Scientist: The target is an archaeal Lrp/AsnC family transcriptional regulator: MVIGFILISTAPAKEHDVFKSLMNVPEIVELHPLFGEYDLIAKIEARDFNTMGQIVVEKVRSIPGVIDTKTLTGIKFT

The starting nanobody, numbered sequentially along its chain, is: QVQLVESGGGLVQAGGSLRLSCAASESISSFFSMGWFRQAPGPEREFVATIIIRYDYTYYRNSVKGRFTISRDNAKNTVYLQMNNMKPEDTAVYYCAANREGFSKRAEDADYWGQGTQVTVSS

This is the structural model for those sequences.
Amino acid sequence: MVIGFILISTAPAKEHDVFKSLMNVPEIVELHPLFGEYDLIAKIEARDFNTMGQIVVEKVRSIPGVIDTKTLTGIKFT
Amino acid sequence: QVQLVESGGGLVQAGGSLRLSCAASESISSFFSMGWFRQAPGPEREFVATIIIRYDYTYYRNSVKGRFTISRDNAKNTVYLQMNNMKPEDTAVYYCAANREGFSKRAEDADYWGQGTQVTVSS
């Protein structure tokens, strides 16, 4: 199980529609609206990094109103 | 200090209905989201349903879709879980949860919890 964070930019006036769509993505376990350059941040849990990339492309970037995403993968401090 | 108080639990026959209530000690509009988790015998507290308070957006675990409905009444500072067509596997302690910010499907992310109310579905 791996963790990623996705920063999401939405088209004007699409923030709420995108939020609602993201709520229904099973792999998105946490979702927050933001103020600033990005409109939303989502936490994703996936089986592995290849699956995470697939989720971003197929289930996040495909949502009408998503303009851009930036994926940040988690690391463990030792 | 925020308090969440569940009520409405009890014994119901399979196929029956119950409505749970979660009353908050402050305006529920101060929370971004409120929801329900449940714990059957075993270690895990599982997600059931959530509502985004301001926008009335809802999300359900797959096994309860179409049978359970979460709703809110801002005037009463209360969130409800209407449970229809209940099954023995719905037997659990049901917990109300609230978050000040964001939405999470994970129990460990909840900011506030109620005491829980027992729901038992007999066959």
């Amino acid at each position: 199980m791996v963790i990623g964070f996705i920063l999401i930019s939405t088209a004007p006036a699409k923030e709420h529609d995108v939020f609602k769509s993201l709520m229904n993505v099973p792999e998105i376990v946490e979702l927050h609206p933001l103020f600033g350059e990005y409109d939303l941040i989502a936490k994703i849990e996936a089986r592995d990094f290849n699956t995470m990339g697939q989720i971003v492309v197929e289930k996040v970037r495909s949502i009408p109103g998503v303009i851009d995403t930036k994926t940040l993968t988690g690391i463990k401090f030792t | 200090q925020v308090q969440l108080v569940e009520s409405g639990g009890g014994l119901v026959q399979a196929g029956g209905s119950l409505r749970l209530s979660c009353a908050a000690s402050e305006s529920i509009s101060s929370f971004f989201s409120m929801g329900w988790f449940r714990q059957a015998p075993g270690p895990e507290r599982e997600f059931v349903a959530t509502i985004i308070i301001r926008y009335d957006y809802t999300y359900y675990r797959n096994s309860v879709k179409g049978r359970f409905t979460i709703s809110r009444d801002n005037a009463k500072n209360t969130v409800y879980l209407q449970m229809n067509n209940m099954k023995p596997e719905d037997t659990a302690v049901y917990y109300c949860a609230a978050n000040r910010e964001g939405f999470s499907k994970r129990a460990e992310d909840a900011d506030y919890w109620g005491q829980g109310t027992q729901v038992t579905v007999s066959s």

Colleague: All structures and effects on binding here are computed rather than measured.

Scientist: Is it true that Gly102Ser in the nanobody would leave binding unaffected?

Colleague: Yes, predicted binding is essentially unaffected. In CDR3, Gly102 only grazes target Leu31 and His32. Serine hydrogen-bonds to target Glu30 and rests against His32, while binder Phe103 gains packing on target Leu31. The added contacts bring no clear benefit, so glycine stays.

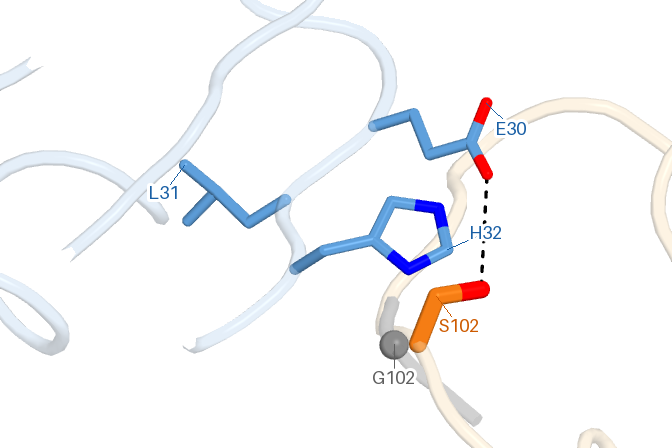
Gly102Ser, with the old residue gray, the new one orange, and target Glu30, Leu31 and His32 blue. These views use one predicted model apiece and draw its polar contacts as dashes; the discussion ignores those that don't recur across predictions.

Scientist: Is the interaction likely to be reinforced by Phe103Tyr?

Colleague: No, it is predicted to weaken, so phenylalanine stays. Both versions of this CDR3 residue lie against target Met23 and share a backbone hydrogen bond with target Leu31. The contacts don't explain the loss, though a hydroxyl may suit this nonpolar patch poorly.

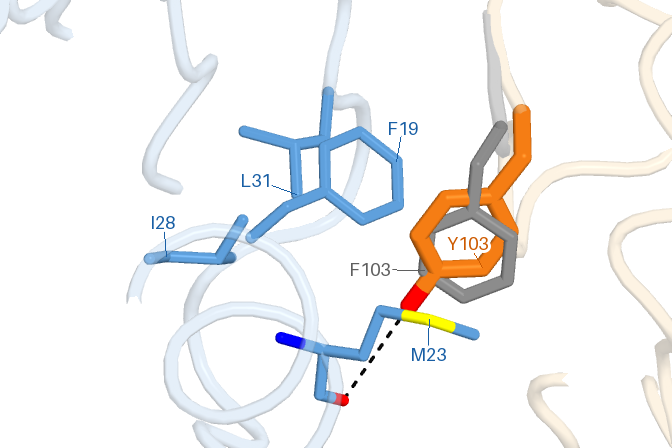
Phe103Tyr beside target Phe19, Met23, Ile28 and Leu31.

Scientist: How would you describe the impact of Phe32Val?

Colleague: Strongly negative, by prediction. In CDR1, Phe32 sits against target Phe19 and Pro33, and with valine the nanobody cannot be placed reliably. The shorter side chain probably cannot cover that hydrophobic surface.

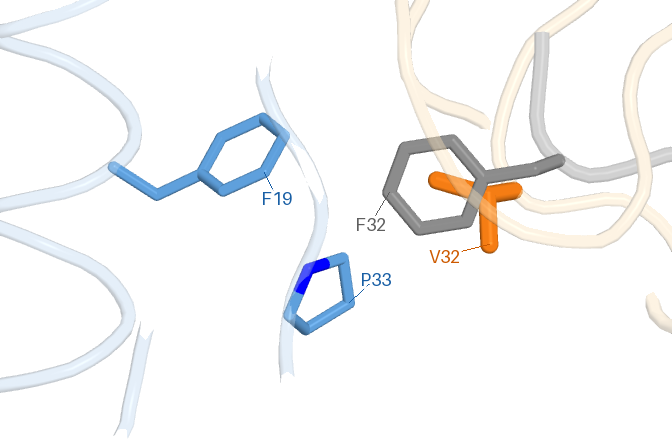
Phe32Val beside target Phe19 and Pro33.

Scientist: Would Asn99Leu leave binding unaffected?

Colleague: No, predicted binding rises, and this becomes the running best. Neither residue at this CDR3 position keeps a steady contact with the target. Elsewhere, binder Tyr57 gains packing on target His16 and binder Phe103 on target Leu31, while binder Ser104 loses its packing on target Glu30. Leucine may act indirectly, by adjusting how the loop sits.

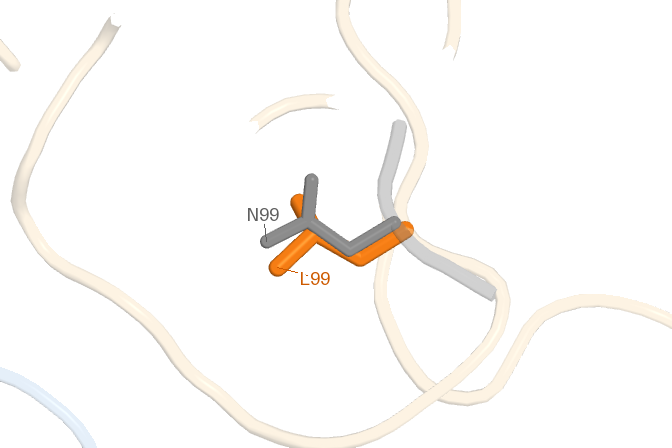
Asn99Leu, with no target residue close enough to be drawn.

Scientist: Are Phe103Trp and Lys105Leu together likely to reinforce the interaction?

Colleague: No, it is predicted to suffer badly, and the binding arrangement becomes uncertain. In CDR3, Lys105 hydrogen-bonds to the backbone of target Met23, Val25 and Ile28. Leucine has no amino group to offer those carbonyls, although the bulkier tryptophan could share the blame.

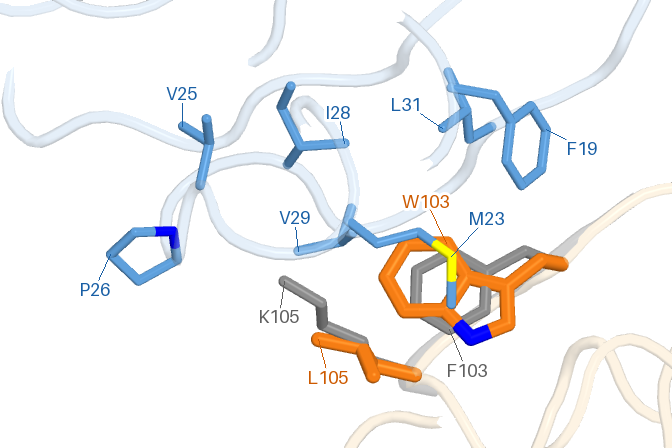
Phe103Trp and Lys105Leu near target Phe19, Met23, Val25, Ile28 and Leu31.

Scientist: What is the impact of Thr58Ser, Ser104Gly and Lys105Arg?

Colleague: Very negative in the predictions, with no dependable bound structure. In the running best, CDR2's Thr58 merely brushes target Met23, while CDR3's Ser104 hydrogen-bonds to the backbone of target Val29. Glycine removes that hydroxyl, and arginine, though still positive, may not fit the carbonyls around lysine's compact tip. The effects cannot be separated.

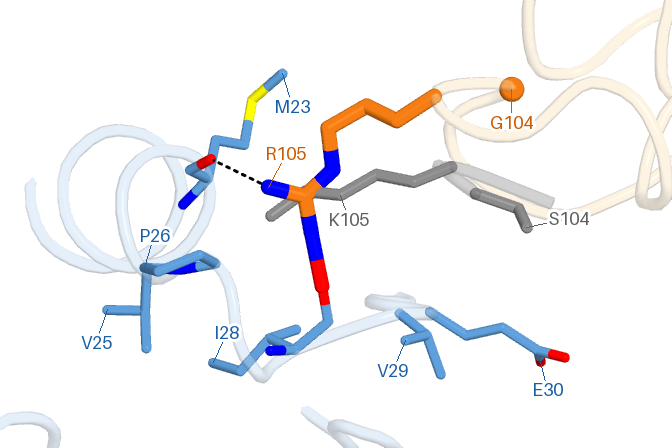
Lys105Arg and Ser104Gly near target Met23, Val25, Ile28, Val29 and Glu30.

Scientist: Is it true that Phe32Tyr, Tyr55Thr and Phe103Tyr would leave binding as it is?

Colleague: No, predicted binding drops sharply, and no trustworthy placement emerges. Both binder phenylalanines gain hydroxyls near nonpolar target surface, and CDR2 loses the Tyr55 ring that leans on target His16. Phe103Tyr is unfavorable alone, but the others may add to the damage.

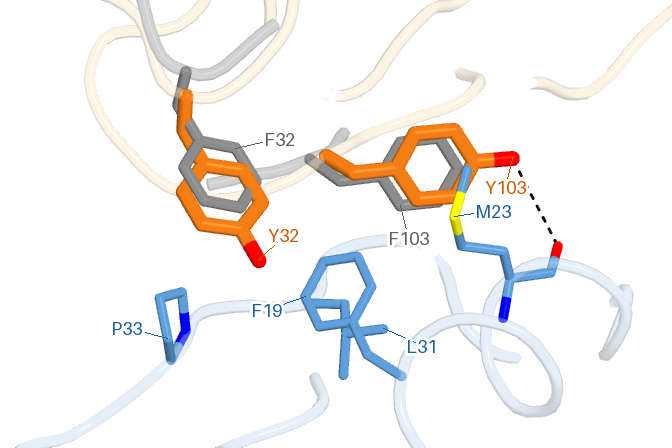
Phe103Tyr and Phe32Tyr beside target Phe19, Met23, Leu31 and Pro33.

Scientist: Is the interaction likely to be reinforced by Phe103Leu, Ser104Asn and Arg106Ser?

Colleague: No, it is expected to be severely undermined, and the complex cannot be modelled with confidence. Binder Arg106 lies along target Val29 and forms a salt bridge with Glu45, which serine cannot do. CDR3 also loses an aromatic ring and the small hydroxyl side chain at 104, so no single cause stands out.

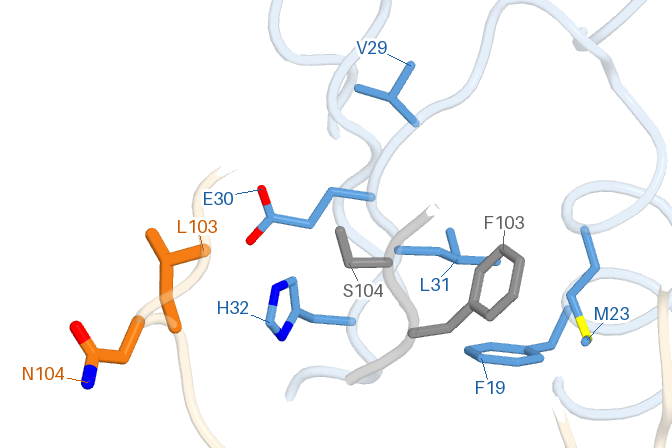
Phe103Leu and Ser104Asn, laid onto the earlier design's pose, near target Phe19, Met23, Val29 and Leu31.

Scientist: How would you describe the impact of Ser104Gln alone?

Colleague: Strongly negative, by prediction, leaving the nanobody's position unclear. Serine reaches the backbone of target Val29 with a short side chain. Glutamine can hydrogen-bond too, but is probably too long where the two backbones run so close.

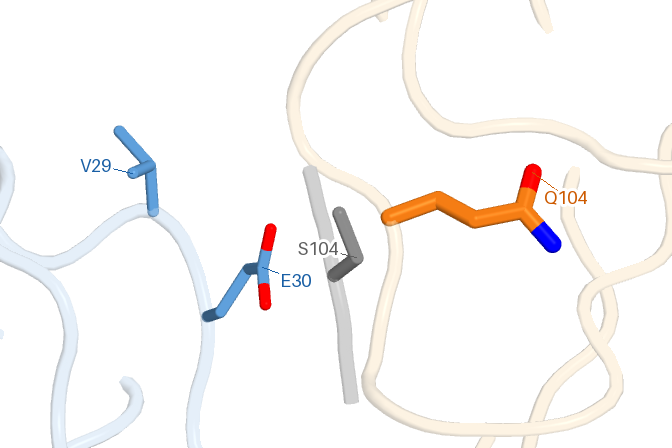
Ser104Gln beside target Val29 and Glu30.

Scientist: Would Ile52Thr with Gly102Val leave binding unaffected?

Colleague: No, computed binding falls steeply. In CDR2, Ile52 touches target Phe19 and Met23, whereas threonine keeps only Phe19. Binder Val102 now presses against target Glu30 and His32. Lost hydrophobic cover, crowding by valine, or both could be responsible.

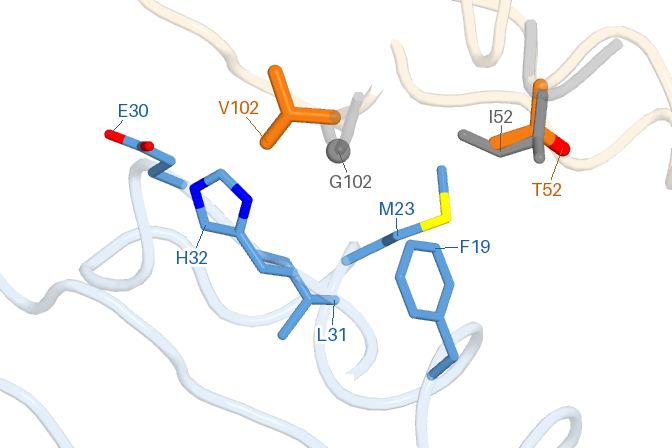
Ile52Thr and Gly102Val near target Phe19, Met23, Glu30 and His32.

Scientist: Are Phe32Tyr and Tyr57Met likely to strengthen the interaction?

Colleague: No, it is predicted to be far weaker, with no reliable docked arrangement. In CDR2, Tyr57 spreads across His16, Lys20 and Met23 of the target's helix. Flexible methionine may cover them less well, but Phe32Tyr, with its hydroxyl near a hydrophobic patch, is also a suspect.

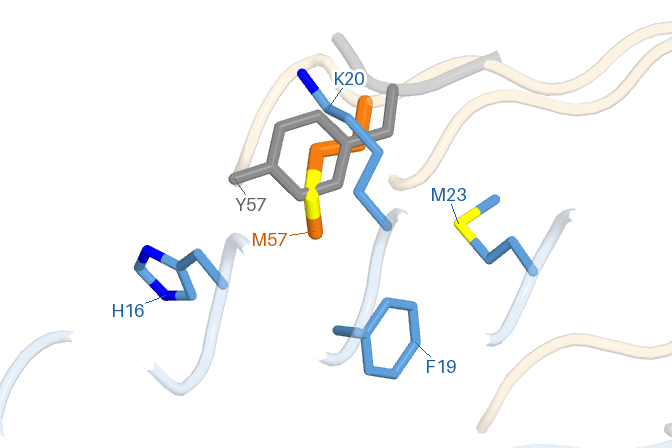
Tyr57Met beside target His16, Phe19, Lys20 and Met23.

Scientist: What impact do Phe32Arg and Lys105Tyr have?

Colleague: A very negative one in the predictions, and the new contacts are too uncertain to read. Arginine brings a charge where the binder meets target Phe19 and Pro33, and tyrosine is unlikely to reproduce lysine's bonds to the target backbone. Either might suffice.

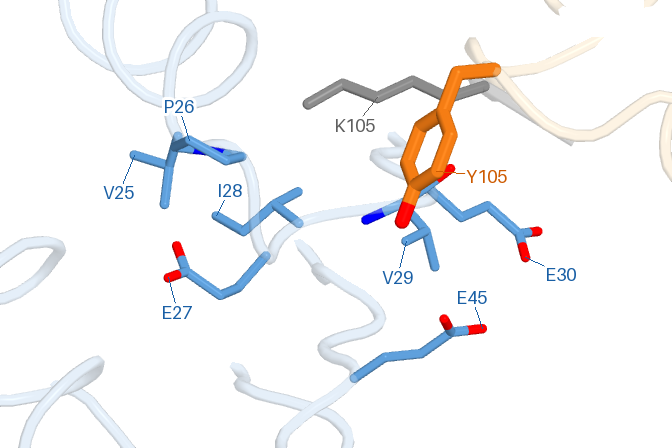
Lys105Tyr, laid onto the earlier design's pose, near target Val25, Pro26, Ile28 and Val29.

Scientist: Is it true that Asp56Gly and Asp109Thr would leave binding unaffected?

Colleague: No, predicted binding rises, and both join Asn99Leu in the running best. In CDR3, Asp109 holds a negative charge near target Glu30, and threonine replaces that likely repulsion with a hydrogen bond. Position 56 in CDR2 has no lasting target contact either way, and binder Tyr57 loses its packing on target His16. Charge relief is a plausible reason, though glycine may contribute.

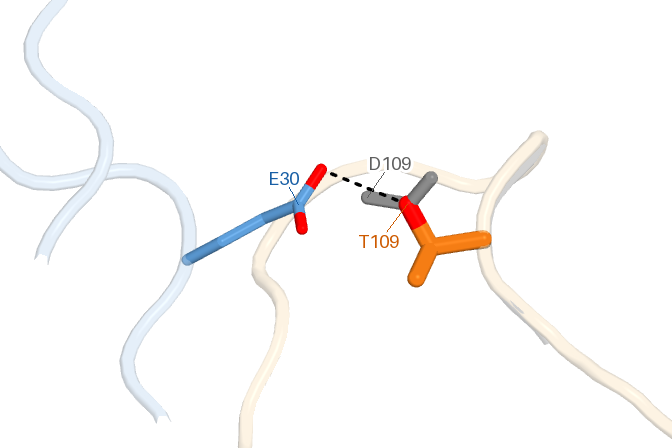
Asp109Thr beside target Glu30.

Scientist: Is the interaction likely to be reinforced by Phe103Trp, Lys105Leu and Thr109Arg?

Colleague: No, it is predicted to be greatly undermined. Tryptophan keeps phenylalanine's contacts, and arginine forms a salt bridge with target Glu30. Binder Tyr55 and Tyr57 gain contacts with target His16, as does binder Ser104 with target Glu30, while binder Tyr59 loses target Asn24. Leucine keeps the backbone pairing with target Val29 but loses lysine's packing and its hydrogen bonds to target Met23, Val25 and Ile28. That loss may outweigh the gains, though this variant doesn't isolate it.

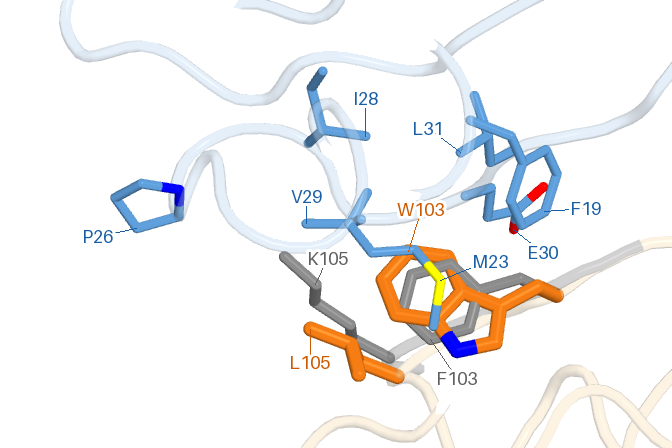
Phe103Trp and Lys105Leu near target Met23, Ile28, Val29 and Leu31.

Scientist: How would you describe the impact of Arg54Ser, Tyr57Asp and Ala110Tyr?

Colleague: Positive, by prediction, and all three enter the running best. Like the tyrosine it replaces, binder Asp57 hydrogen-bonds to target His16 and touches Lys20 and Met23, but it adds a salt bridge with Lys20. Binder Phe103 also reaches target Phe19. The charge pairing may explain the gain, although positions 54 in CDR2 and 110 in CDR3, without steady target contacts before or after, could help indirectly.

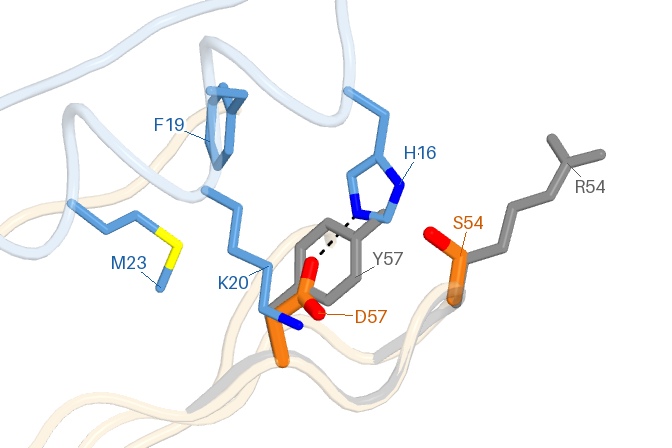
Tyr57Asp and Arg54Ser, shown with target His16, Phe19, Lys20 and Met23.

Scientist: Would Ile52Phe and Gly102Ala leave binding unaffected?

Colleague: No, modelled binding drops, so neither is kept. Phenylalanine meets the same target residues as isoleucine, Phe19 and Met23, and alanine settles against target His32. These contacts don't account for the decline, though extra bulk may fit poorly.

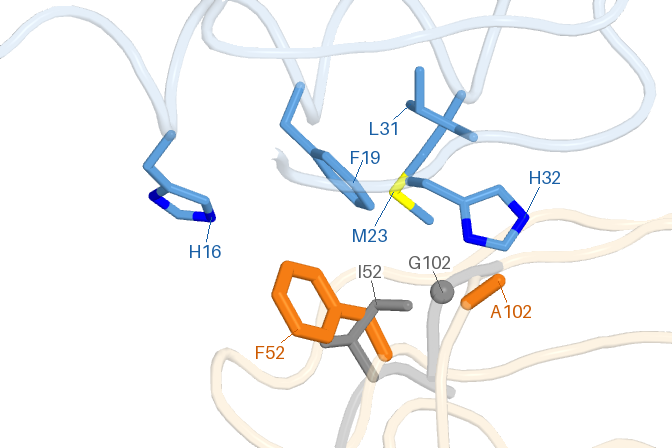
Ile52Phe and Gly102Ala near target Phe19, Met23, Leu31 and His32.

Scientist: Which design is best overall?

Colleague: The one carrying Arg54Ser, Asp56Gly, Tyr57Asp, Asn99Leu, Asp109Thr and Ala110Tyr. It is predicted to bind far better than the start, with a confidently modelled interface.

Its sequence is: QVQLVESGGGLVQAGGSLRLSCAASESISSFFSMGWFRQAPGPEREFVATIIISYGDTYYRNSVKGRFTISRDNAKNTVYLQMNNMKPEDTAVYYCAALREGFSKRAETYDYWGQGTQVTVSS

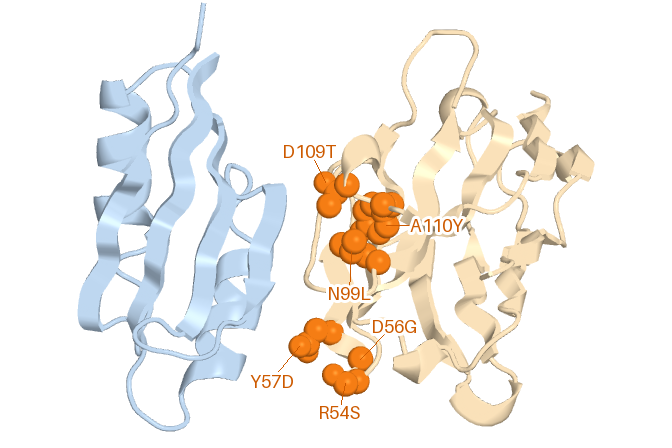
The whole final complex, with the target pale blue, the binder pale orange and side chains that differ from the start as orange spheres.

Scientist: What does this target want from a binder?

Colleague: The predictions favor hydrophobic cover for target Phe19, Met23, Leu31 and Pro33, supplied by binder Phe32, Ile52 and Phe103, with binder Tyr55 and Tyr59 along the target's helix. They favor a CDR3 backbone paired with target Val29 and Leu31, and lysine at binder position 105 to reach the backbone of target Met23, Val25 and Ile28. Around that core they prefer compatible polar groups: binder Asp57 facing target Lys20, binder Arg106 facing target Glu45, and a neutral binder Thr109 beside target Glu30. Leucine at binder position 99 appears to help indirectly.

On the binder, they argue against valine at 32, tyrosine at 103 and glutamine at 104, each unfavorable alone. Replacing Ile52 or Lys105 also looks risky, though that evidence comes only from combined changes. Position 102 can stay glycine, since no variant adding contacts there improves predicted binding.